The starting design is an antibody Fv aimed at curlin from Pseudomonadaceae, and it has no reliably predicted way of sitting on that target. The structures and binding outcomes here are all computed, with no affinity measurements behind them.

Target sequence: MNSLIRRVLPPPMLLLLGLNLAQQPAAAADLMNNFDLLQGADLVEAQVGPGSLAWVEQHGDQHQAQINQQGEALRALIVQRDAGNQALINQQGVDLLASIVQQGYGNQASIDQLGAHNRAHIEQHGAINNARIEQSGQGLNSSITQHTTGQNVLVRQYQ

Starting design: VH: DVQLVESGGGLVQPGGSLRLSCTVSGIDISSYMITWVRQAPGKGLEYIGYISPLESTYYADSVKGRFTISKDTSKNTVYLQMNSLRAEDTAVYYCARLDLFLSGFDLWGQGTLVTVSS VL: DIQMTQSPSTLSASVGDRVTITCQSSQNLDNPYGLSWYQQKPGKAPKLLIYWANRLESGVPSRFSGSGSGTEFTLTISSLQPDDFATYYCAGADSNQRTTFGQGTKLEIK

The two are predicted to dock like this:
Amino acid sequence: MNSLIRRVLPPPMLLLLGLNLAQQPAAAADLMNNFDLLQGADLVEAQVGPGSLAWVEQHGDQHQAQINQQGEALRALIVQRDAGNQALINQQGVDLLASIVQQGYGNQASIDQLGAHNRAHIEQHGAINNARIEQSGQGLNSSITQHTTGQNVLVRQYQ
Amino acid sequence: DVQLVESGGGLVQPGGSLRLSCTVSGIDISSYMITWVRQAPGKGLEYIGYISPLESTYYADSVKGRFTISKDTSKNTVYLQMNSLRAEDTAVYYCARLDLFLSGFDLWGQGTLVTVSS
Amino acid sequence: DIQMTQSPSTLSASVGDRVTITCQSSQNLDNPYGLSWYQQKPGKAPKLLIYWANRLESGVPSRFSGSGSGTEFTLTISSLQPDDFATYYCAGADSNQRTTFGQGTKLEIK
């Protein structure tokens, strides 16, 4: 499983995230307050069959990204820039696509997918936004786009 | 619709330099992987390298150290700077989008010809 | 680096024929399922036909199909049409999206 990561690390701190230190609000730290996991590289935990990809790309400081995959044909993409953004993708099933794109400071996003043929996308531009997509079922599609400060959005789809 | 348009090809002497441009419309290149692929006359396709959304790069061994891929997101343009050109660099140069969910090149430019000759 | 071995290099066939083109990779391509097929006509850019070894790209006729997994892959055209005479390439991508093309197969009208 590939979790190809470009990391930016501050000089006094040897993180696998390169120079990406976050000077972000406590809300970002609260969601992903697990520093030891970040030092073990961006964590991709996968028990996957054919067709799976996990791609994490980070630029900036103190980003946190985690991808957990169980199943096959699972595609996950996390792209983070600026600082202190936190992203979590959990996928269990078959033919699931998830992407999180974060630009700004201290944004938090999570996608939980259970089932088959589900699609989820979160895009955040701003600061201290929270977005969560939960999908359980078949053929579900949802998207959250935020250009705000401090907005909370939850999308739940069940079938 | 999305378009990729290469420009900057031409005739250049061995040892010379040339910069190609790939101008993209319809999508924001800051969100996509853009690649360069070349094809020598009468030959097959050769992957040159990519630039990622966050500007991570990769180069094939045949061009590493001589070619540089960069981008200017304000102009929505990807560049291929080619230095120390050799006759074997003569080819049509394509830019293409690599779709990470497909692991495949789903959009291509029309190509620009570079000829390296005395 | 992945090595891709494509065969045959040239194939002559008539309209209505069934043809197959094979690719073999030096590495297992199941993750990310990085095998794709391309069609190129003279003077034109390549066009994606098949991704994930066996999935048709939008707008590609159903007479095209792909099969295989691991290191061995096949492109099949079930009934050749005049528009199908072109050069075909496979491409193998690794998990870092570093890609190698096969040498190509020129499909010529008999």
């Amino acid at each position: 499983m590939n979790s190809l990561i470009r990391r930016v690390l501050p000089p006094p701190m040897l993180l696998l995230l390169g120079l990406n230190l976050a000077q972000q609000p406590a809300a970002a730290a609260d969601l992903m307050n697990n520093f030891d996991l970040l030092q073990g590289a961006d964590l991709v935990e996968a028990q996957v069959g054919p067709g799976s990809l996990a791609w994490v790309e980070q630029h900036g400081d103190q980003h946190q990204a985690q991808i957990n995959q169980q199943g096959e044909a699972l595609r996950a993409l996390i792209v983070q820039r600026d600082a202190g953004n936190q992203a979590l993708i959990n996928q269990q099933g078959v033919d699931l696509l998830a992407s999180i794109v974060q630009q700004g400071y201290g944004n938090q996003a999570s996608i939980d997918q259970l089932g088959a043929h589900n699609r989820a996308h979160i895009e955040q531009h701003g600061a201290i936004n929270n977005a969560r997509i939960e999908q359980s079922g078949q053929g579900l599609n949802s998207s959250i786009t935020q250009h705000t400060t401090g907005q909370n959005v939850l999308v739940r789809q069940y079938q | 619709d999305v378009q990729l348009v290469e420009s900057g090809g031409g005739l250049v002497q061995p040892g010379g330099s040339l910069r190609l441009s790939c101008t993209v419309s319809g999508i924001d290149i800051s969100s996509y992987m853009i690649t360069w692929v070349r094809q020598a006359p009468g030959k097959g396709l050769e992957y040159i390298g990519y630039i990622s959304p966050l500007e991570s790069t990769y180069y094939a061994d045949s061009v590493k150290g001589r070619f540089t891929i960069s981008k200017d997101t304000s102009k929505n343009t990807v560049y291929l700077q080619m230095n120390s050109l050799r006759a074997e660099d003569t080819a049509v140069y394509y830019c293409a989008r690599l779709d990470l969910f497909l692991s495949g090149f789903d959009l291509w430019g029309q190509g620009t010809l570079v000829t390296v000759s005395s | 680096d992945i090595q891709m071995t494509q065969s045959p290099s040239t194939l002559s066939a008539s309209v209505g024929d069934r043809v197959t083109i094979t690719c073999q990779s030096s590495q297992n391509l199941d993750n990310p399922y990085g095998l794709s097929w391309y069609q190129q006509k003279p003077g034109k850019a390549p066009k994606l036909l098949i991704y994930w070894a066996n999935r048709l790209e939008s707008g590609v006729p159903s007479r095209f199909s792909g099969s295989g997994s691991g290191t061995e892959f096949t492109l099949t055209i079930s009934s050749l049409q005049p528009d199908d005479f072109a050069t075909y390439y496979c491409a193998g991508a690794d998990s870092n999206q570093r890609t190698t093309f096969g040498q190509g197969t020129k499909l010529e009208i008999k």

Residues are numbered sequentially along each chain, not by an antibody scheme. Each variant is compared with the parent sequence, the best design up to that point.

## Heavy-chain S56I

This mutation swaps a small polar serine in CDR-H2 for a branched, hydrophobic isoleucine. With the pose unsettled, the serine has no assignable partner. The variant ranks worse than the parent sequence. Its placement is also uncertain, so contacts cannot explain the drop.

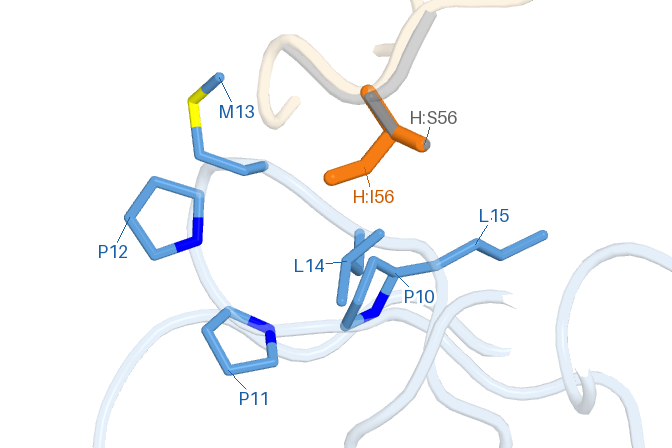
Heavy-chain S56I, with the old binder laid onto the new pose, shows the old side chain in gray, the new one in orange and target residues P10 to L15 in blue. Here and below, any dashes link polar atoms that lie close in one sampled model; only those that persist from model to model count as bonds in the text.

## Heavy-chain S52Y

Another CDR-H2 serine without established contacts becomes a bulky tyrosine. The change is predicted to weaken binding. No dependable pose emerges to show whether the ring gets in the way.

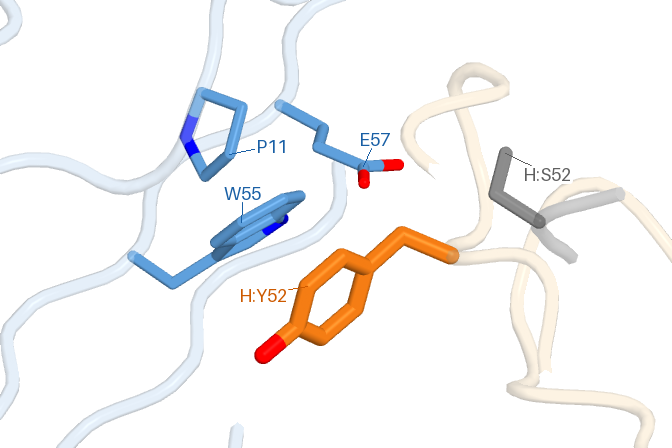
Heavy-chain S52Y appears with target residues P11, W55 and E57.

## Heavy-chain L54Y

In the same loop, a leucine whose partners are unknown gives way to tyrosine, adding a ring and a hydroxyl. This variant scores below the parent sequence. Its docking remains unresolved, as does the reason.

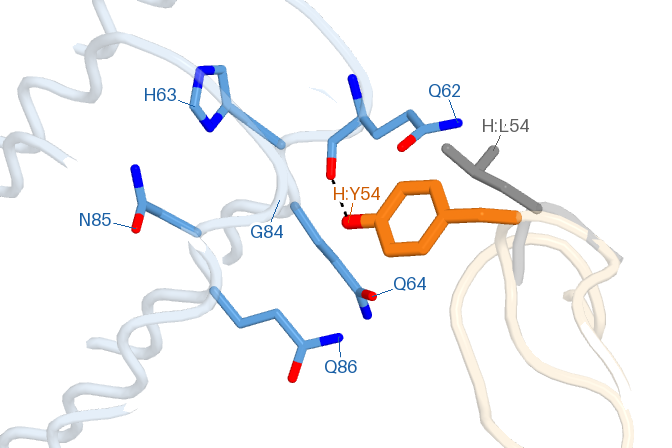
Heavy-chain L54Y is shown near target Q62 to Q64 and G84 to Q86, with the old binder laid onto the new pose.

## Heavy-chain L102R

Here a positively charged arginine replaces a CDR-H3 leucine with no defined contacts. The result ranks worse. The charge may be unwelcome, but there is no trustworthy interface against which to check that idea.

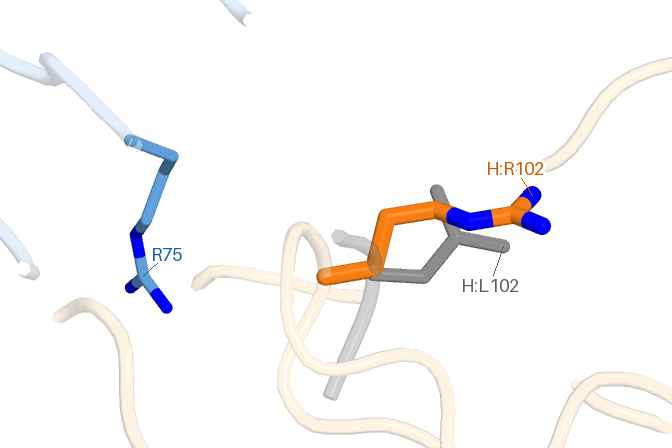
Heavy-chain L102R is drawn with target R75.

## Heavy-chain F101R

The neighboring CDR-H3 phenylalanine, likewise unplaced on the target, becomes arginine. Predicted binding weakens. The pose stays uncertain, so the loss of a useful aromatic surface is only a possible explanation.

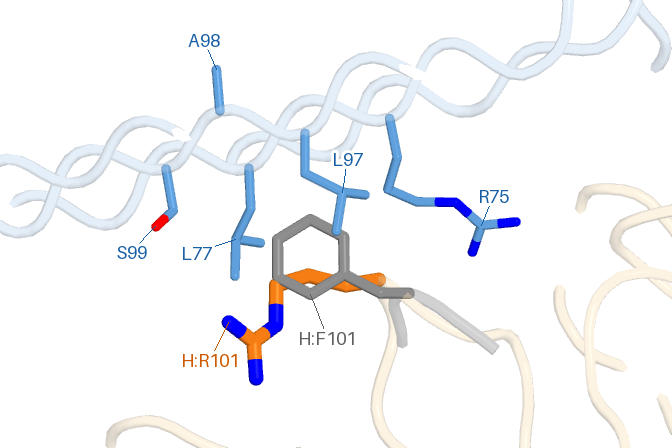
Heavy-chain F101R appears among target R75, L77, L97, A98 and S99.

## Heavy-chain S52A

Alanine strips the hydroxyl from this CDR-H2 serine, which still has no identifiable partner. The variant scores below the parent sequence and finds no clear pose. Since both enlarging and trimming the side chain hurt, serine itself may matter here.

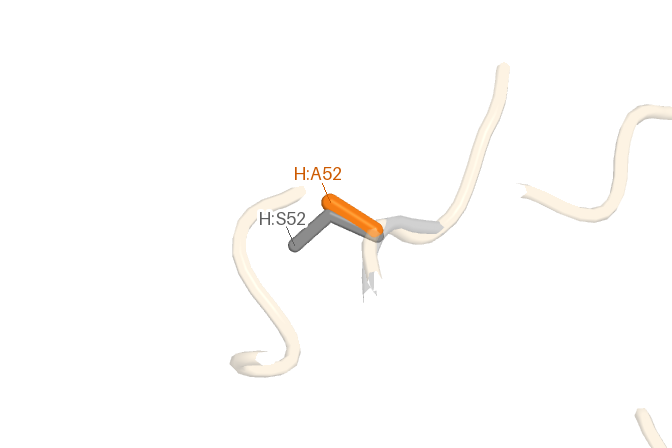
Heavy-chain S52A is shown with the old binder laid onto the new pose and no target residue close enough to draw.

## Light-chain P32G

In CDR-L1, rigid proline is exchanged for flexible glycine. What the proline touches, if anything, is unknown. The mutation is predicted to strengthen binding greatly, and this variant becomes the parent sequence.

The antibody now has a well-defined pose, although the glycine makes no consistent contact with the target. The benefit is probably indirect: freeing the backbone may let neighboring loop residues settle against curlin.

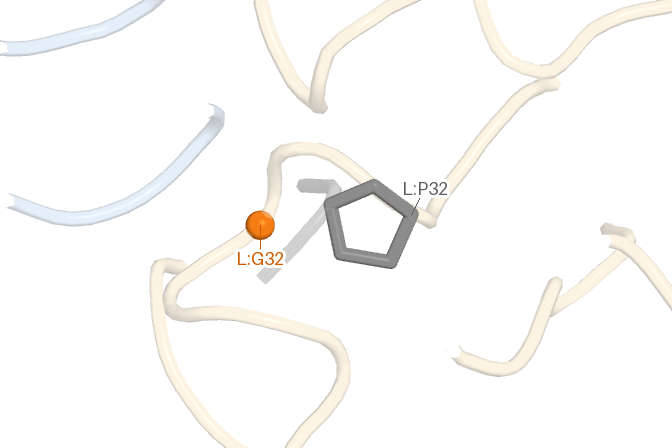
Light-chain P32G is shown with the old binder laid onto the new pose and no target residue within drawing distance.

## Heavy-chain L100H

Histidine replaces a CDR-H3 leucine that rests against target W55 and L77 while its backbone hydrogen-bonds to target R75. The variant ranks far worse, and the pose becomes unreliable again. A flat, polar imidazole is likely a poor substitute for leucine on this hydrophobic patch.

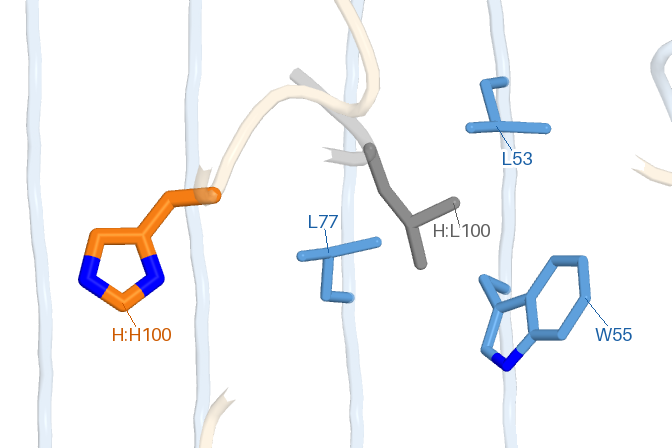
Heavy-chain L100H is laid onto the earlier design's pose beside target L53, W55 and L77.

## Heavy-chain S52N

In the current parent sequence, this CDR-H2 serine hydrogen-bonds to target E57. Asparagine offers a larger side chain that can also donate hydrogen bonds. It scores far below serine, and the antibody loses its defined placement. Together with the tyrosine and alanine results, this suggests that the position needs both small size and a well-placed hydroxyl.

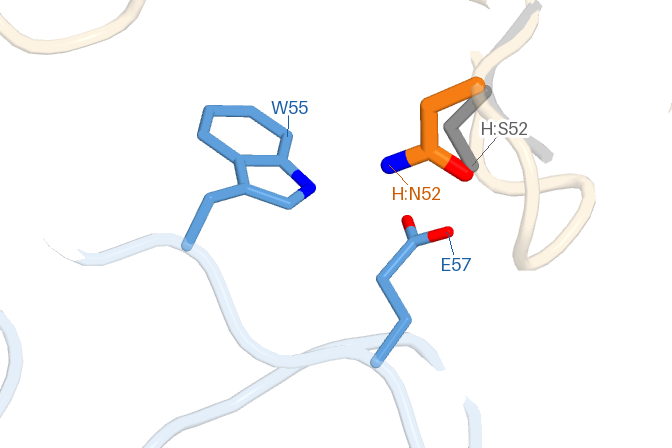
Heavy-chain S52N is overlaid on the earlier design's pose with target W55 and E57.

## Heavy-chain M33I

This CDR-H1 methionine lies against target W55, and the mutation makes it a shorter, branched isoleucine. Predicted binding is essentially unchanged, so the parent sequence keeps methionine. Isoleucine meets the same tryptophan, which apparently accepts either hydrophobic shape.

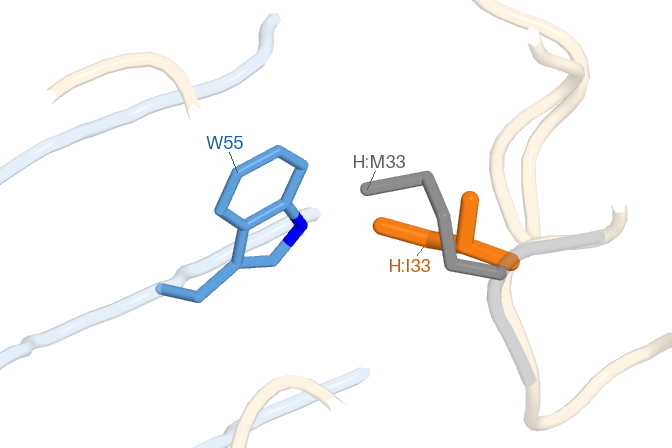
Heavy-chain M33I appears beside target W55.

## Heavy-chain P53M

A CDR-H2 proline in contact with target V79 becomes methionine. The variant ranks better, and the mutation joins light-chain P32G in the parent sequence.

Methionine keeps the contact with target V79 and also reaches E57. The pose shifts, and heavy-chain L100 and F101 lose their packing against target L77. A longer side chain or a freer backbone may more than repay that loss.

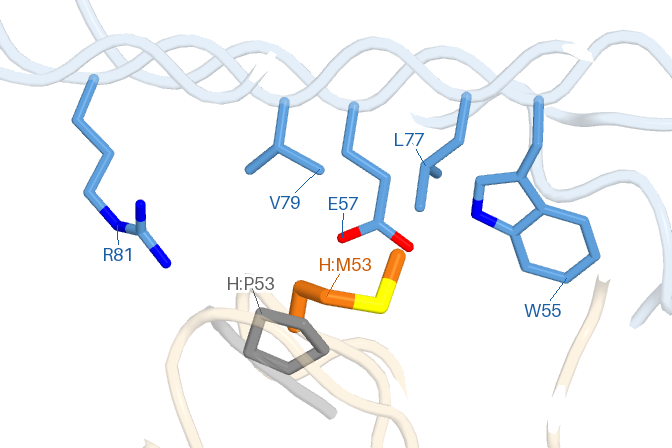
Heavy-chain P53M is drawn with target W55, E57, L77, V79 and R81.

## Light-chain N96E

Glutamate brings a negative charge to a CDR-L3 position where asparagine has no lasting target contact. The variant scores about level with the parent sequence and is not carried forward. The glutamate only grazes target R6 and W55, while light-chain W52 gains packing against target L97. These additions seem too marginal to matter.

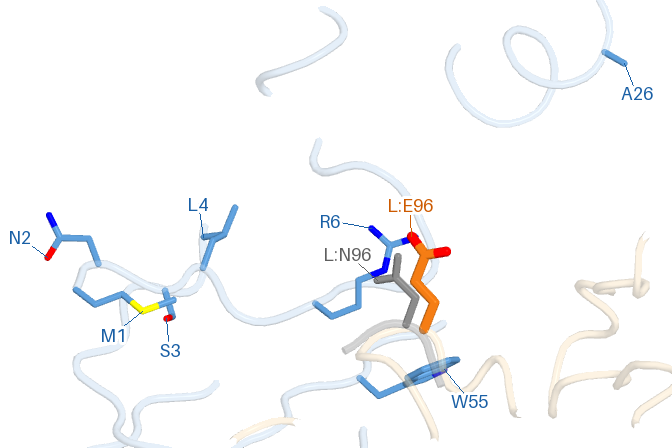
Light-chain N96E is shown with target residues including L4, R6, A26 and W55.

## Heavy-chain S56Y

This CDR-H2 serine, which does not consistently reach the target, becomes tyrosine. The ranking hardly moves, and serine stays. The ring leans on target E57 and the antibody repositions, so any gain may be offset by the move. Neither of the larger residues tried here improves on serine.

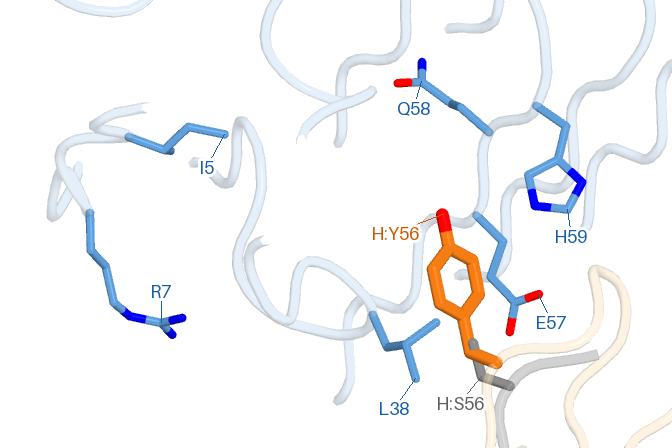
Heavy-chain S56Y appears with target I5, R7, L38 and E57 to H59.

## Light-chain D30Y

Tyrosine replaces a CDR-L1 aspartate that sits against target P50 and hydrogen-bonds to the backbone of target G51. The mutation is predicted to weaken binding sharply, and no convincing pose remains. The large ring probably cannot reproduce the short carboxylate's fit against this target loop.

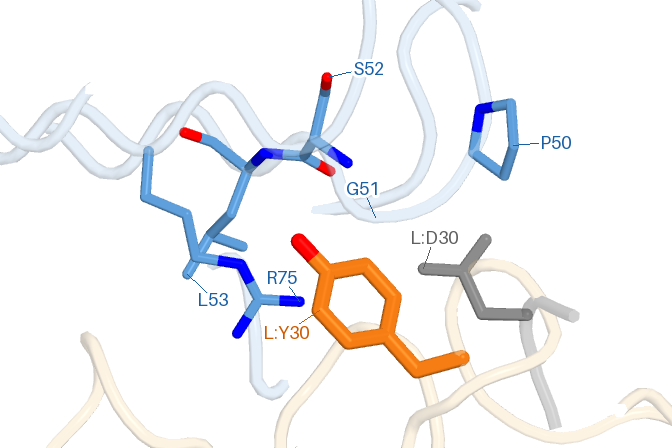
Light-chain D30Y is laid onto the earlier design's pose near target P50 to L53 and R75.

## Light-chain S95G

Glycine removes the side chain of a CDR-L3 serine that only brushes target L4 and L53. This variant scores far below the parent sequence. The pose moves, leaving glycine in faint contact with target L53 and W55. Such light contacts do not explain so large a loss; serine may instead help hold the loop in shape.

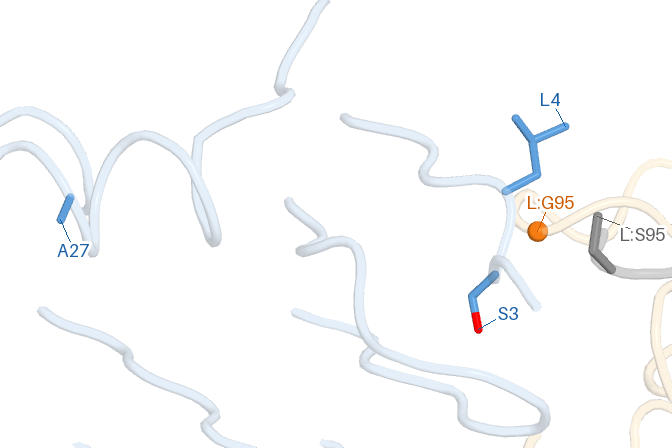
Light-chain S95G is drawn with target S3, L4 and A27.

## What curlin wants from a binder

The best design combines light-chain P32G with heavy-chain P53M. It ranks far better than the start and has a confidently predicted interface.

Final design: VH: DVQLVESGGGLVQPGGSLRLSCTVSGIDISSYMITWVRQAPGKGLEYIGYISMLESTYYADSVKGRFTISKDTSKNTVYLQMNSLRAEDTAVYYCARLDLFLSGFDLWGQGTLVTVSS VL: DIQMTQSPSTLSASVGDRVTITCQSSQNLDNGYGLSWYQQKPGKAPKLLIYWANRLESGVPSRFSGSGSGTEFTLTISSLQPDDFATYYCAGADSNQRTTFGQGTKLEIK

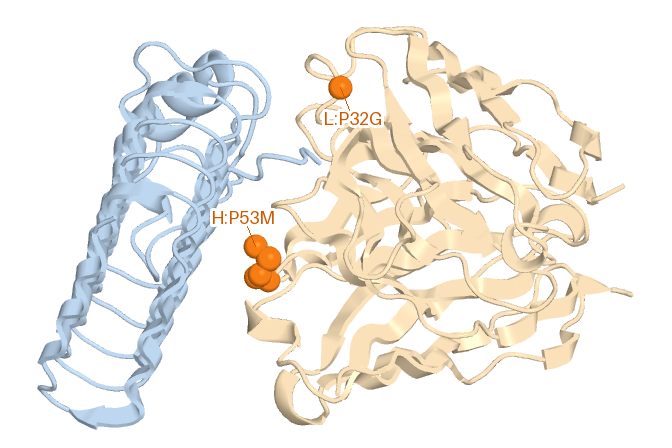
The whole final complex shows the target in pale blue, the binder in pale orange and the side chains that differ from the start as orange spheres.

The predictions favor hydrophobic side chains across the target's strands. Heavy-chain M33 and L100 cover target W55, joined by light-chain Q97. Heavy-chain M53 and L54 lie over target E57 and V79, and heavy-chain F101 meets target R75, L97 and A98.

Around that packing, they favor well-placed polar groups. Target E57 takes hydrogen bonds from heavy-chain S52 and the backbone of heavy-chain L54, while target R75 bonds to heavy-chain S103 and the CDR-H3 backbone. Light-chain D30 holds the backbone of target G51, light-chain Y33 hydrogen-bonds to target E72, and light-chain R55 forms a salt bridge with target D95.

The predictions also prefer glycine at light-chain 32 and methionine at heavy-chain 53 to the original prolines, but flexibility is no general remedy, as light-chain S95G shows. They argue against histidine at heavy-chain 100, arginine at heavy-chain 101 or 102, a bulky ring at light-chain 30 or heavy-chain 54, and giving up the small hydroxyl side chain at heavy-chain 52.